# Substitutions in a minibinder against a dioxygenase beta subunit

The target was the beta subunit of a bacterial aromatic-ring-hydroxylating dioxygenase.

Target sequence: MVSYLEHCRAIDELLGLYALVVDGQEWERWPALFAEDCYYAVVSIENVEQDLPLAYMLDDSRERILDRVKFVREVWAGTVEPYRTRHSIQRTMTMDLGSGVYEVQANFLVGYTLGDGTAGMLAMGHYEDQIAVGEEGALFLRKVVYLDNVPPRYLIYPL

Starting binder sequence: MRMVYAFIRRMQRARTAQEFSDVIDAVQRYLRENPVTGQEQRNFGTLLQQLEDERYYARLREQR

Predicted complex (target, then binder):
């Protein structure tokens, strides 16, 4: 009998770890945040409202999530101007689906900084996540990033 | 809007890196001949980014 509050703490720890991993560019750790059966996507709210099945990123299997890491490393190795990100994430809704699985919504803001110090807003929107909480902590079963804005830069990294 | 949906269908049917390249080329040709603005331009931008991703993953599958 583990309390709802204890599971919310584990969920908040996962969201914080997500920001830490992505902002720290610890790409080898990014797939480890996800369960074996997993899903990751980045879509615009505008396309969703239009019923257009478009995605900036669509990794609908663990193999695609692992391949995303290869993509990031290969683009980073060939990129002359990498950028840094900074996530701010606020969980806004948590719904118990049973068996340690939760539907979770969170707002996010992601800033970027270039090597010359130029900075701006890269992305804003919300997450709709499914998170499994077990004895070993929490993992994403599904993460969908809903973008409010048109990113001013090509999206290289997971949001 | 109707043409972006037709290209989305082509993307969904493509399987190989070459097939994705063909769709990318077709979209780019269409846009050169049919300038778009506003929401439609954003839709084609997202489509091209998704096609680039799909082509990359197809290349990885073909290397395995």
């Amino acid at each position: 009998m583990v309390s709802y509050l204890e599971h919310c703490r584990a969920i908040d720890e996962l969201l914080g770890l997500y920001a830490l991993v992505v902002d720290g560019q610890e790409w080898e750790r990014w797939p480890a945040l996800f369960a074996e059966d997993c899903y990751y996507a980045v879509v615009s709210i505008e396309n969703v409202e239009q019923d257009l099945p478009l995605a900036y990123m669509l990794d609908d299997s663990r193999e695609r999530i692992l391949d995303r890491v290869k993509f990031v490393r290969e683009v980073w190795a060939g990129t002359v101007e990498p950028y840094r990100t900074r996530h701010s994430i606020q969980r806004t809704m948590t719904m118990d689906l049973g068996s340690g699985v939760y539907e979770v919504q969170a707002n996010f803001l992601v800033g970027y900084t270039l090597g010359d110090g130029t900075a701006g807003m890269l992305a804003m929107g919300h997450y709709e996540d499914q998170i499994a909480v077990g004895e070993e902590g929490a993992l994403f079963l599904r993460k969908v990033v809903y973008l409010d804005n048109v990113p001013p830069r090509y999206l290289i990294y997971p949001l | 809007m109707r043409m972006v949906y037709a290209f989305i269908r082509r993307m969904q049917r493509a399987r190989t890196a070459q097939e994705f390249s063909d769709v990318i080329d077709a979209v780019q040709r269409y846009l050169r001949e049919n300038p778009v603005t506003g929401q439609e331009q954003r839709n084609f931008g997202t489509l091209l980014q998704q096609l680039e991703d799909e082509r990359y993953y197809a290349r990885l599958r073909e290397q395995r």

All structures and binding outcomes described here were predicted by computer, and none was measured.

Trial 1. My read on I8M was that it probably made no real difference to predicted affinity. In the binder's first helix, I8 rested against target loop residues P53 and L54. Methionine kept both contacts and also reached target L52, but the extra reach brought no evident benefit. The starting sequence remained the working design.

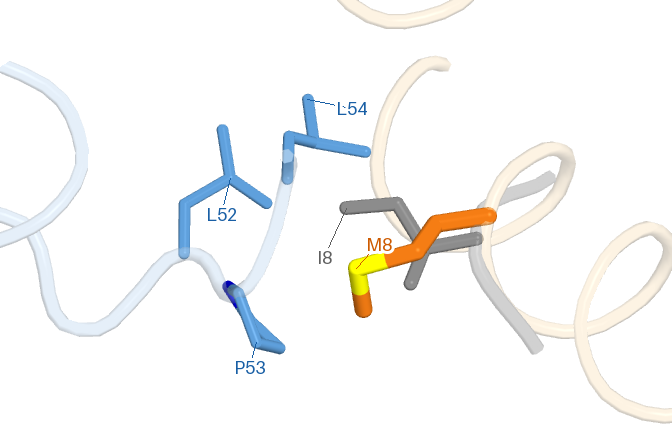
I8M beside target L52, P53 and L54, with the old side chain in gray, the new one in orange and target residues in blue. Only one of the repeated predictions is pictured each time, with dashes for its possible hydrogen bonds; the description keeps to bonds found in a majority of the models.

Trial 2. After L47M, predicted binding of the target improved. This position in the binder's third helix lay against target L54 with either side chain. Nearby, binder N43 traded its contacts with target Q50 and L52 for one with L54, and binder D53 met target F71. The flexible methionine may have let the helix settle differently in this sequence, though its own contact did not explain the gain. L47M entered the working design.

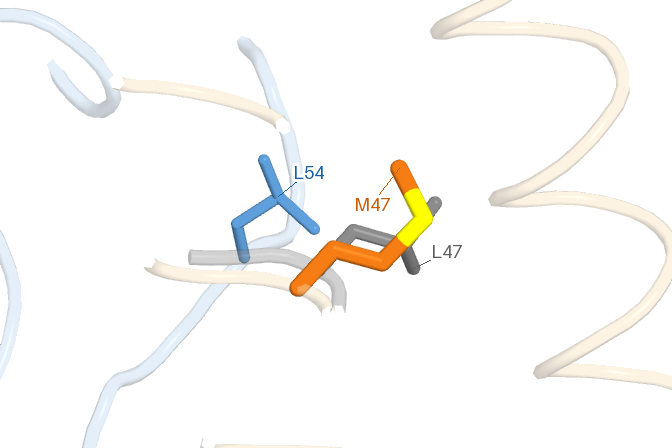
L47M beside target L54.

Trial 3. Modelled binding after Y56F was about the same. Binder Y56, in the third helix, touched target K70, F71 and V75 and hydrogen-bonded to E74. Phenylalanine lacked the hydroxyl for that bond but lay against target K70, F71 and E74, which suggested that the bond contributed little. The working design kept tyrosine.

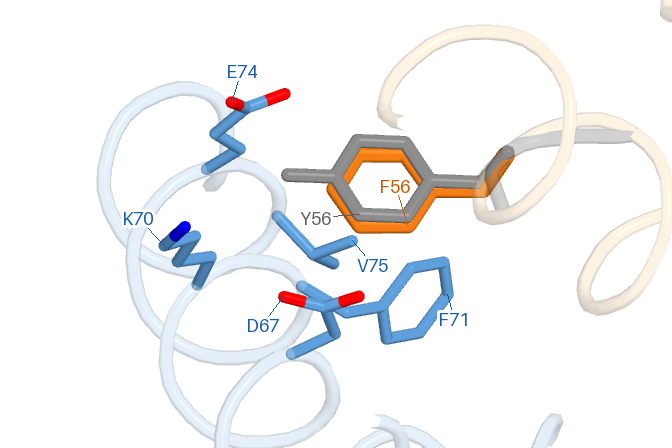
Y56F with target D67, K70, F71, E74 and V75.

Trial 4. I read Y5R as a probable gain in predicted affinity. The tyrosine, in the first helix, had simply leaned on target L52. Arginine preserved that contact and added hydrogen bonds to the backbone of target Q50 and D51, while binder V4 and I8 also closed onto L52. A long side chain tipped with hydrogen-bond donors plausibly suited a loop offering both a leucine and exposed backbone. Y5R was carried forward.

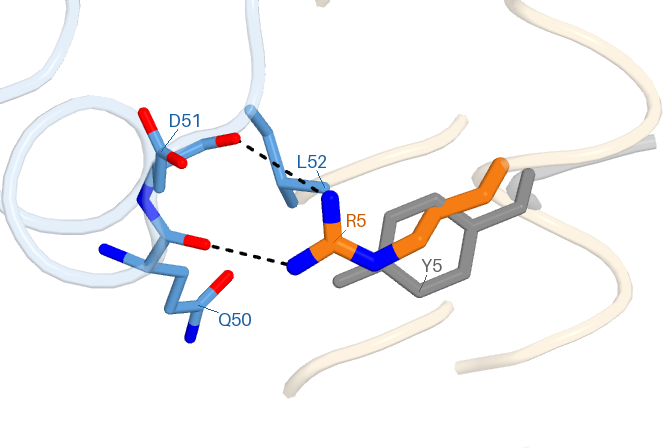
Y5R with target Q50, D51 and L52.

Trial 5. With M11A, E54M, Y56R and R64G together, computed binding deteriorated sharply. Binder M54 gave up the salt bridge to target R64, and glycine at the binder's C-terminus lost those to target E63 and D67. Binder R56 stayed on target F71 and hydrogen-bonded to Y154, while binder A11 lost a marginal contact with target L54. The missing charge pairs were a plausible cause, but no substitution was tested alone, and none was kept.

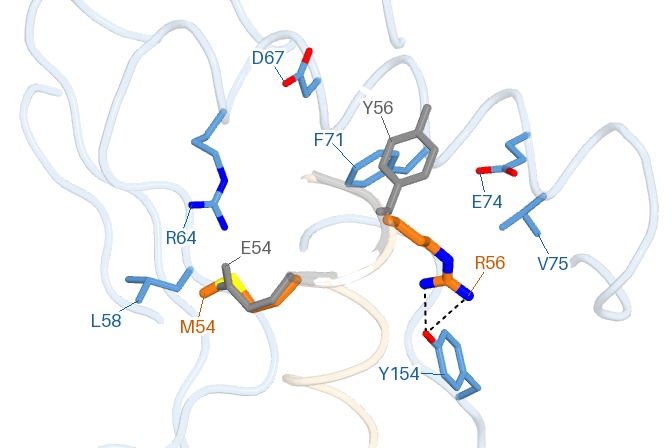
Y56R and E54M with target residues including R64, F71 and Y154.

Trial 6. Binding after E54Y was predicted to be weaker. The glutamate, in the third helix, had formed a salt bridge with target R64, whereas tyrosine only grazed that arginine and target L58. Binder I8 also slipped off target L52, and binder Q49 off target Y56. A neutral ring was apparently a poor exchange for a complementary charge, and E54 stayed.

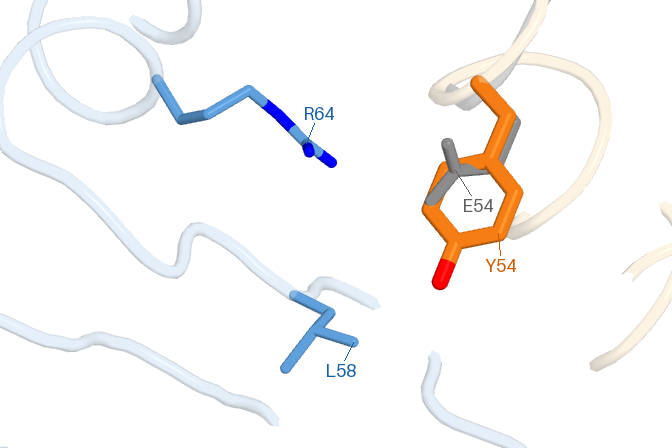
E54Y with target L58 and R64.

Trial 7. My read on I8L, R42Y, N43L and R64Y was a large loss in predicted affinity. Binder Y42 lay against target S44, E46 and V150 but could not replace the arginine's salt bridge to E46. Binder L43 lost hydrogen bonds to target N47 and Q50, binder L8 no longer reached target L52, and the terminal tyrosine found no stable partner. Lost polar pairing may have mattered, although the effects could not be separated. The set was dropped.

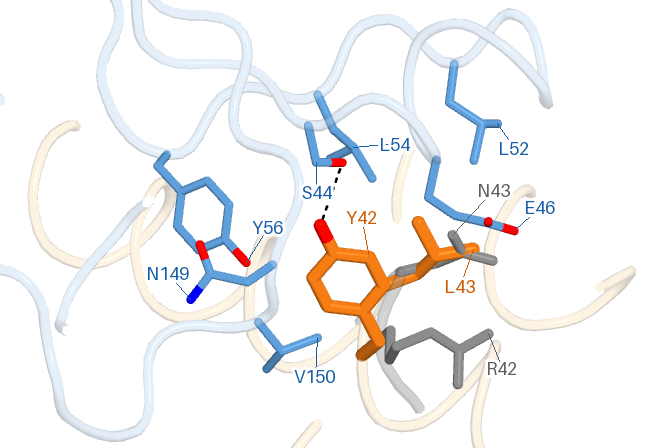
R42Y and N43L with target residues including S44, E46, L52 and V150.

Trial 8. Following E54W, modelled binding of the target deteriorated. Tryptophan engaged more fully than tyrosine had, lying against target L58 and R64 and donating a hydrogen bond to the L58 backbone. Yet both aromatics removed the salt bridge to target R64 and both fared worse, so I inferred that charge was worth more here than added surface. The working design retained E54.

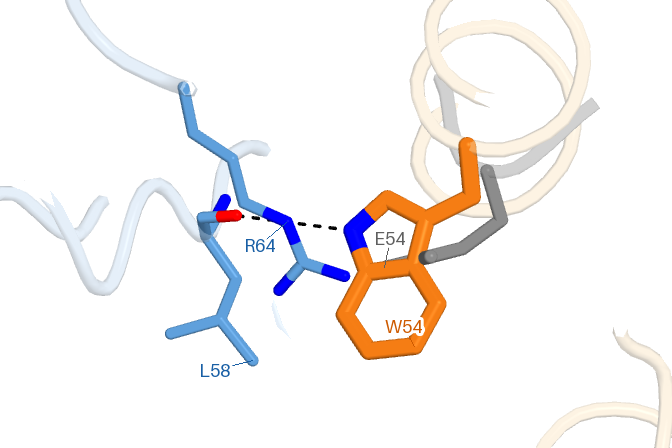
E54W with target L58 and R64.

Trial 9. Predicted binding after Y56V was essentially unchanged. Valine touched target F71 and V75, just as tyrosine did in the working design. Together with the phenylalanine result, this suggested that binder position 56 needed neither a hydroxyl nor an aromatic ring. The substitution was not adopted.

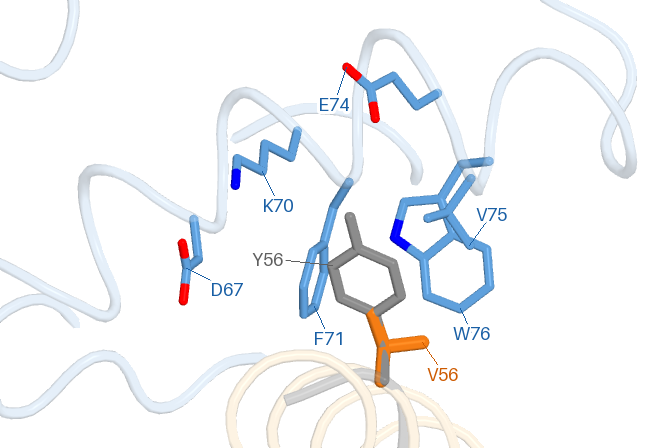
Y56V with target residues including F71 and V75.

Trial 10. I took M47I to be a large loss in computed affinity. Isoleucine still touched target L54, but neighbouring contacts fell away: binder N43 with target Q50, binder T46 with target A55, and binder Q49 with target Y56. Branching close to the backbone may have disturbed the seating of the helix, though the contacts hardly accounted for so large an effect. M47 stayed.

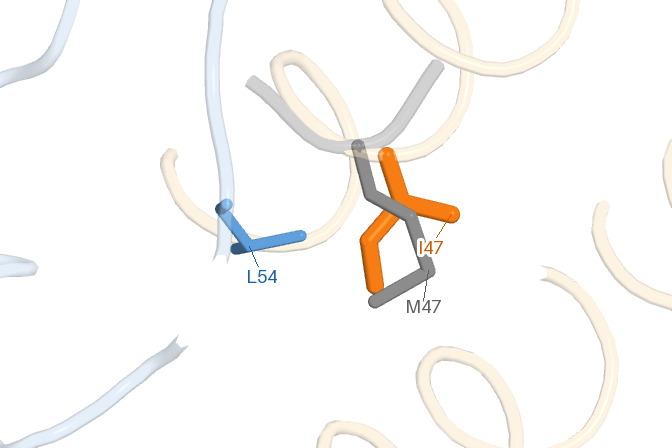
M47I beside target L54.

Trial 11. After R5K, N43A, T46V and Y56N, predicted binding of the target improved. Binder V46 lost threonine's hydrogen bond to target N47 but kept its place on L54, A55 and Y56, a largely nonpolar patch that may have suited valine. Binder K5 and A43 also shed hydrogen bonds, with the lysine remaining on target L52. Binder N56 held on to target F71, which binder Y57 and L60 now touched as well. No single substitution could be credited, and all four entered the working design.

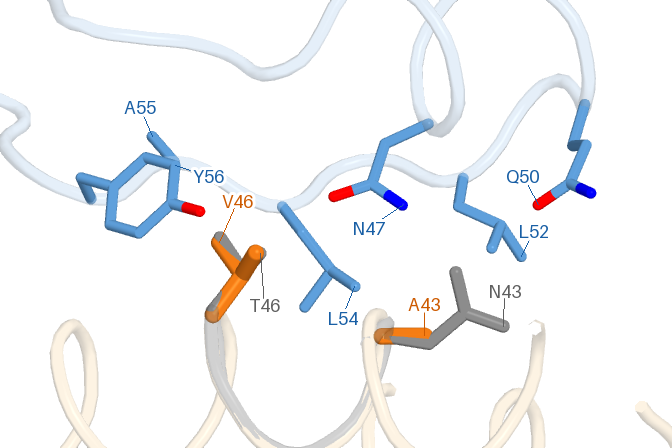
T46V and N43A with target N47, Q50, L52, L54, A55 and Y56.

Trial 12. Modelled binding after I8V, Q39E, V46I and E54D was weaker. Binder I46 kept the same partners as valine, and binder D54 preserved the salt bridge to target R64. However, the shorter V8 lost target L52, and binder E39, although hydrogen-bonded to target Q50, brought a negative charge close to target E46. Either could have contributed, and the working design was left alone.

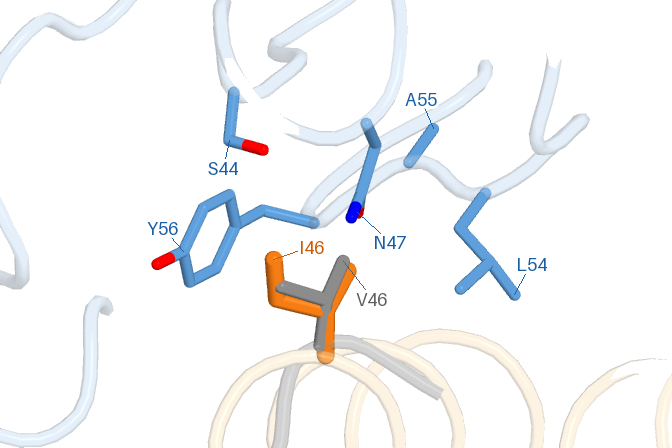
V46I with target S44, N47, L54, A55 and Y56.

Trial 13. My reading of I8A, Q50R, D53E and R64Y was a steep fall in predicted affinity. Binder A8 scarcely reached target P53 and L54, and binder R50 lost glutamine's hydrogen bond to the backbone of target A55. Binder E53 still paired with target R68, but its longer side chain approached the like-charged target D59. The terminal tyrosine made no lasting contact. With several plausible causes, the loss could not be assigned, and nothing was carried forward.

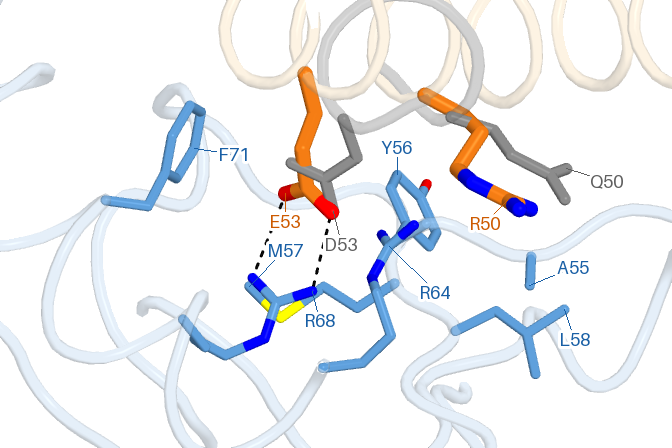
D53E and Q50R with target residues including A55, L58, R68 and F71.

Trial 14. With V46F, Q49N, E52Q and N56G, computed binding deteriorated greatly. Binder F46 left target L54 and A55 for S44 and L147 while staying on Y56, as though too bulky for valine's site. The shorter binder N49 lost the hydrogen bond to the backbone of target L155. Binder Q52 remained peripheral, and G56 only brushed target F71; glycine may also have loosened the helix. The whole set was discarded.

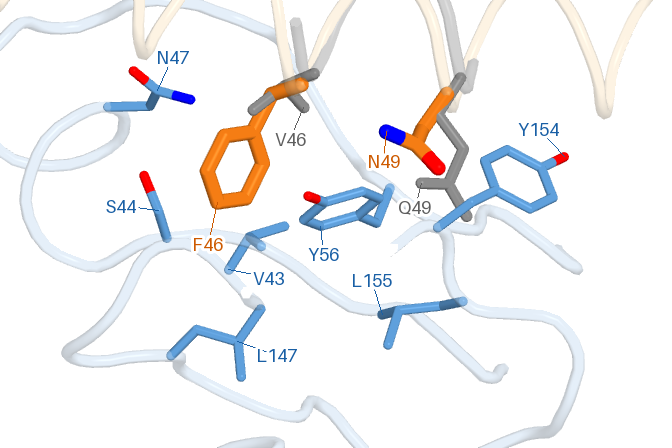
V46F and Q49N with target residues including S44, Y56, L147, Y154 and L155.

Trial 15. Binding after Y57G was predicted to be about the same. In the third helix, Y57 had hydrogen-bonded to target D59 and the backbone of target R64, and lay against target R64, D67 and F71. Glycine kept only a faint contact with F71, while binder L60 picked up target K70. The contacts did not explain why losing so much cost so little. The working design kept Y57.

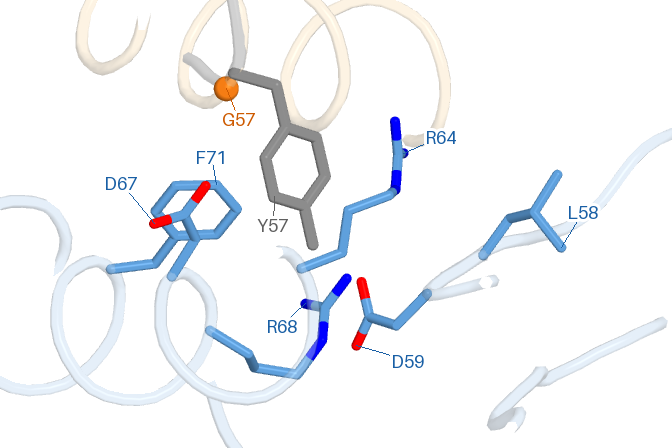
Y57G with target L58, D59, R64, D67, R68 and F71.

Trial 16. I read I8Y, Q50W, Y57Q and L60N as a large loss in modelled affinity. Binder W50 spread over target L54, A55 and L58 but lost the backbone hydrogen bond to A55, and binder Y8 missed target L52. Binder Q57 and N60 both stayed on target F71 and hydrogen-bonded to target R64 and D67, respectively. Crowding of the target loop by the new aromatics was one possible explanation, untested in isolation. None was kept.

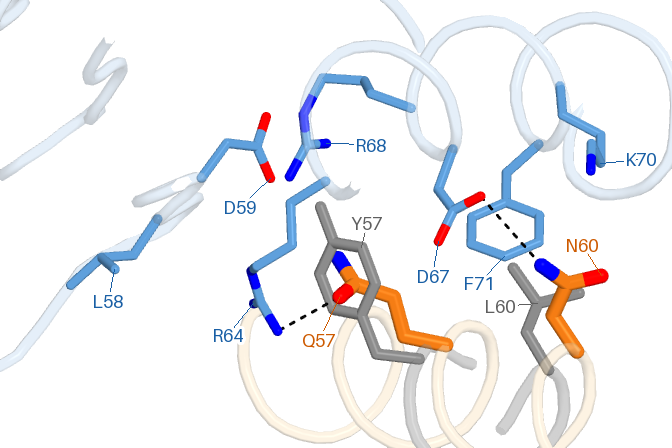
Y57Q and L60N with target residues including D59, R64, D67 and F71.

Trial 17. After M1Y, Q39N, D53V and Y57Q, predicted binding of the target deteriorated severely. Binder V53 lost the salt bridge to target R68, and binder Q57 retained only target F71. New contacts from binder Y1 to target Q50 and from binder N39 to target E46 did not compensate. Since position 57 had tolerated glycine, I suspected D53V, though this trial could not establish it. The working design stood.

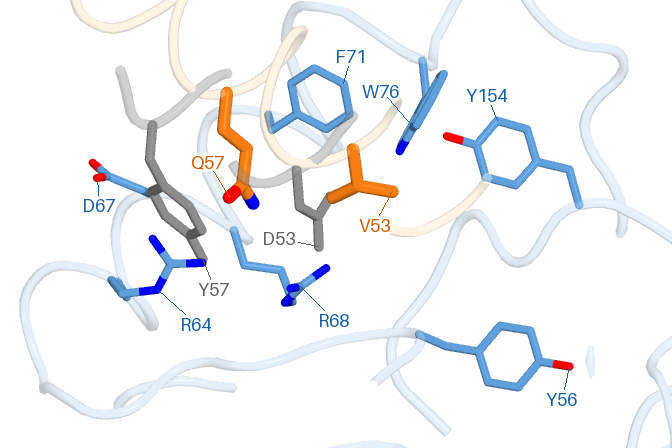
Y57Q and D53V with target residues including Y56, R68, F71 and Y154.

Trial 18. Computed binding after Q50M was much the same. Binder Q50, in the third helix, touched target A55 and hydrogen-bonded to its backbone. Methionine lost the bond but lay against both target L54 and A55, so nonpolar contact may have made up the difference. Loss of that bond alone was therefore an unlikely explanation for trials 13 and 16. Glutamine was retained.

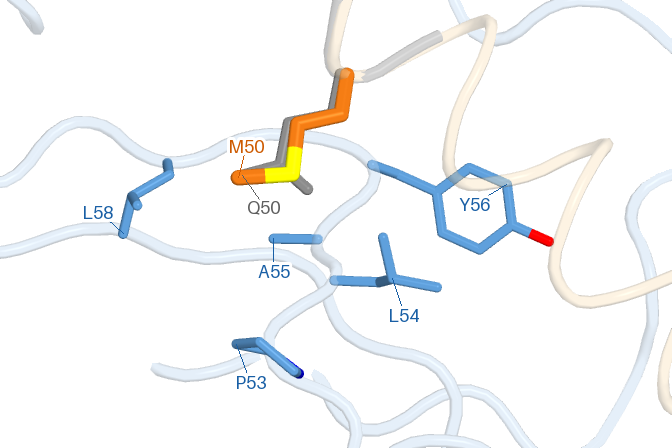
Q50M with target P53, L54, A55, Y56 and L58.

Trial 19. My read on M47L was probably no real change in predicted affinity. Both side chains rested on target L54. This reversed the substitution of trial 2 without undoing its gain, so methionine's earlier advantage may have depended on neighbours such as binder N43 and T46, which had since been replaced. The working design kept M47.

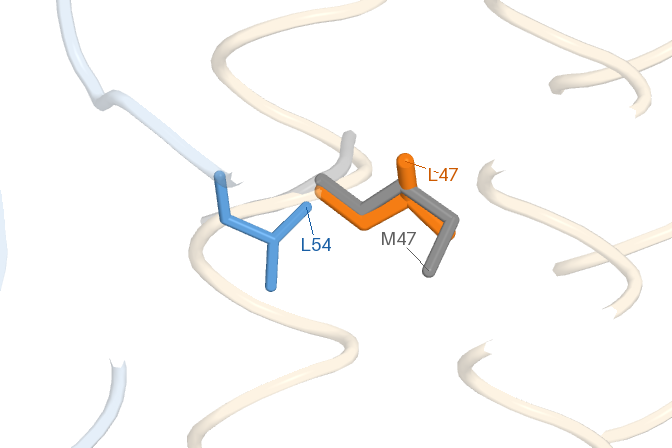
M47L beside target L54.

The best design overall was that of trial 11. It differed from the start by Y5K, N43A, T46V, L47M and Y56N, and was predicted to bind far better, with a confidently modelled interface.

Final binder sequence: MRMVKAFIRRMQRARTAQEFSDVIDAVQRYLRENPVTGQEQRAFGVMLQQLEDERNYARLREQR

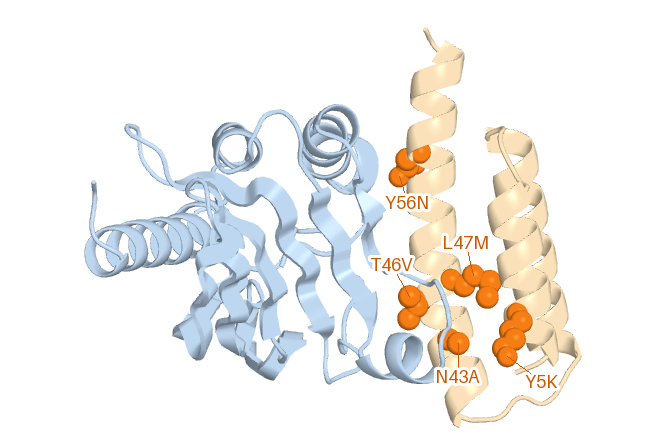
The final complex, with the target in pale blue, the binder in pale orange and side chains that differ from the start as orange spheres.

Taken together, the predictions favored moderately sized nonpolar side chains against the target's L52 to Y56 segment. Binder I8, V46 and M47 covered this stretch, with M1, V4 and K5 gathered around target L52. Position 8 accepted isoleucine or methionine, and position 47 took methionine or, in the final setting, leucine, but not isoleucine. Arginine was preferred to tyrosine at position 5, while lysine there, alanine at 43 and valine at 46 were supported only as part of a group. Binder position 50 accepted glutamine or methionine against target A55, and binder Q49 reached the backbone of target L155.

Around that patch, the predictions favored complementary charges: binder E54 with target R64, binder D53 with target R68, and binder R42 with target E46. The case for E54 was the clearest, because the other two were changed only in combinations. Binder positions 56 and 57, near target F71, were permissive despite their contacts. The choices to avoid were aromatics at 54 and isoleucine at 47 and, less certainly, bulky rings at 8, 46 or 50, a shortened side chain at 8 or 49, and acidic groups close to target E46 or D59.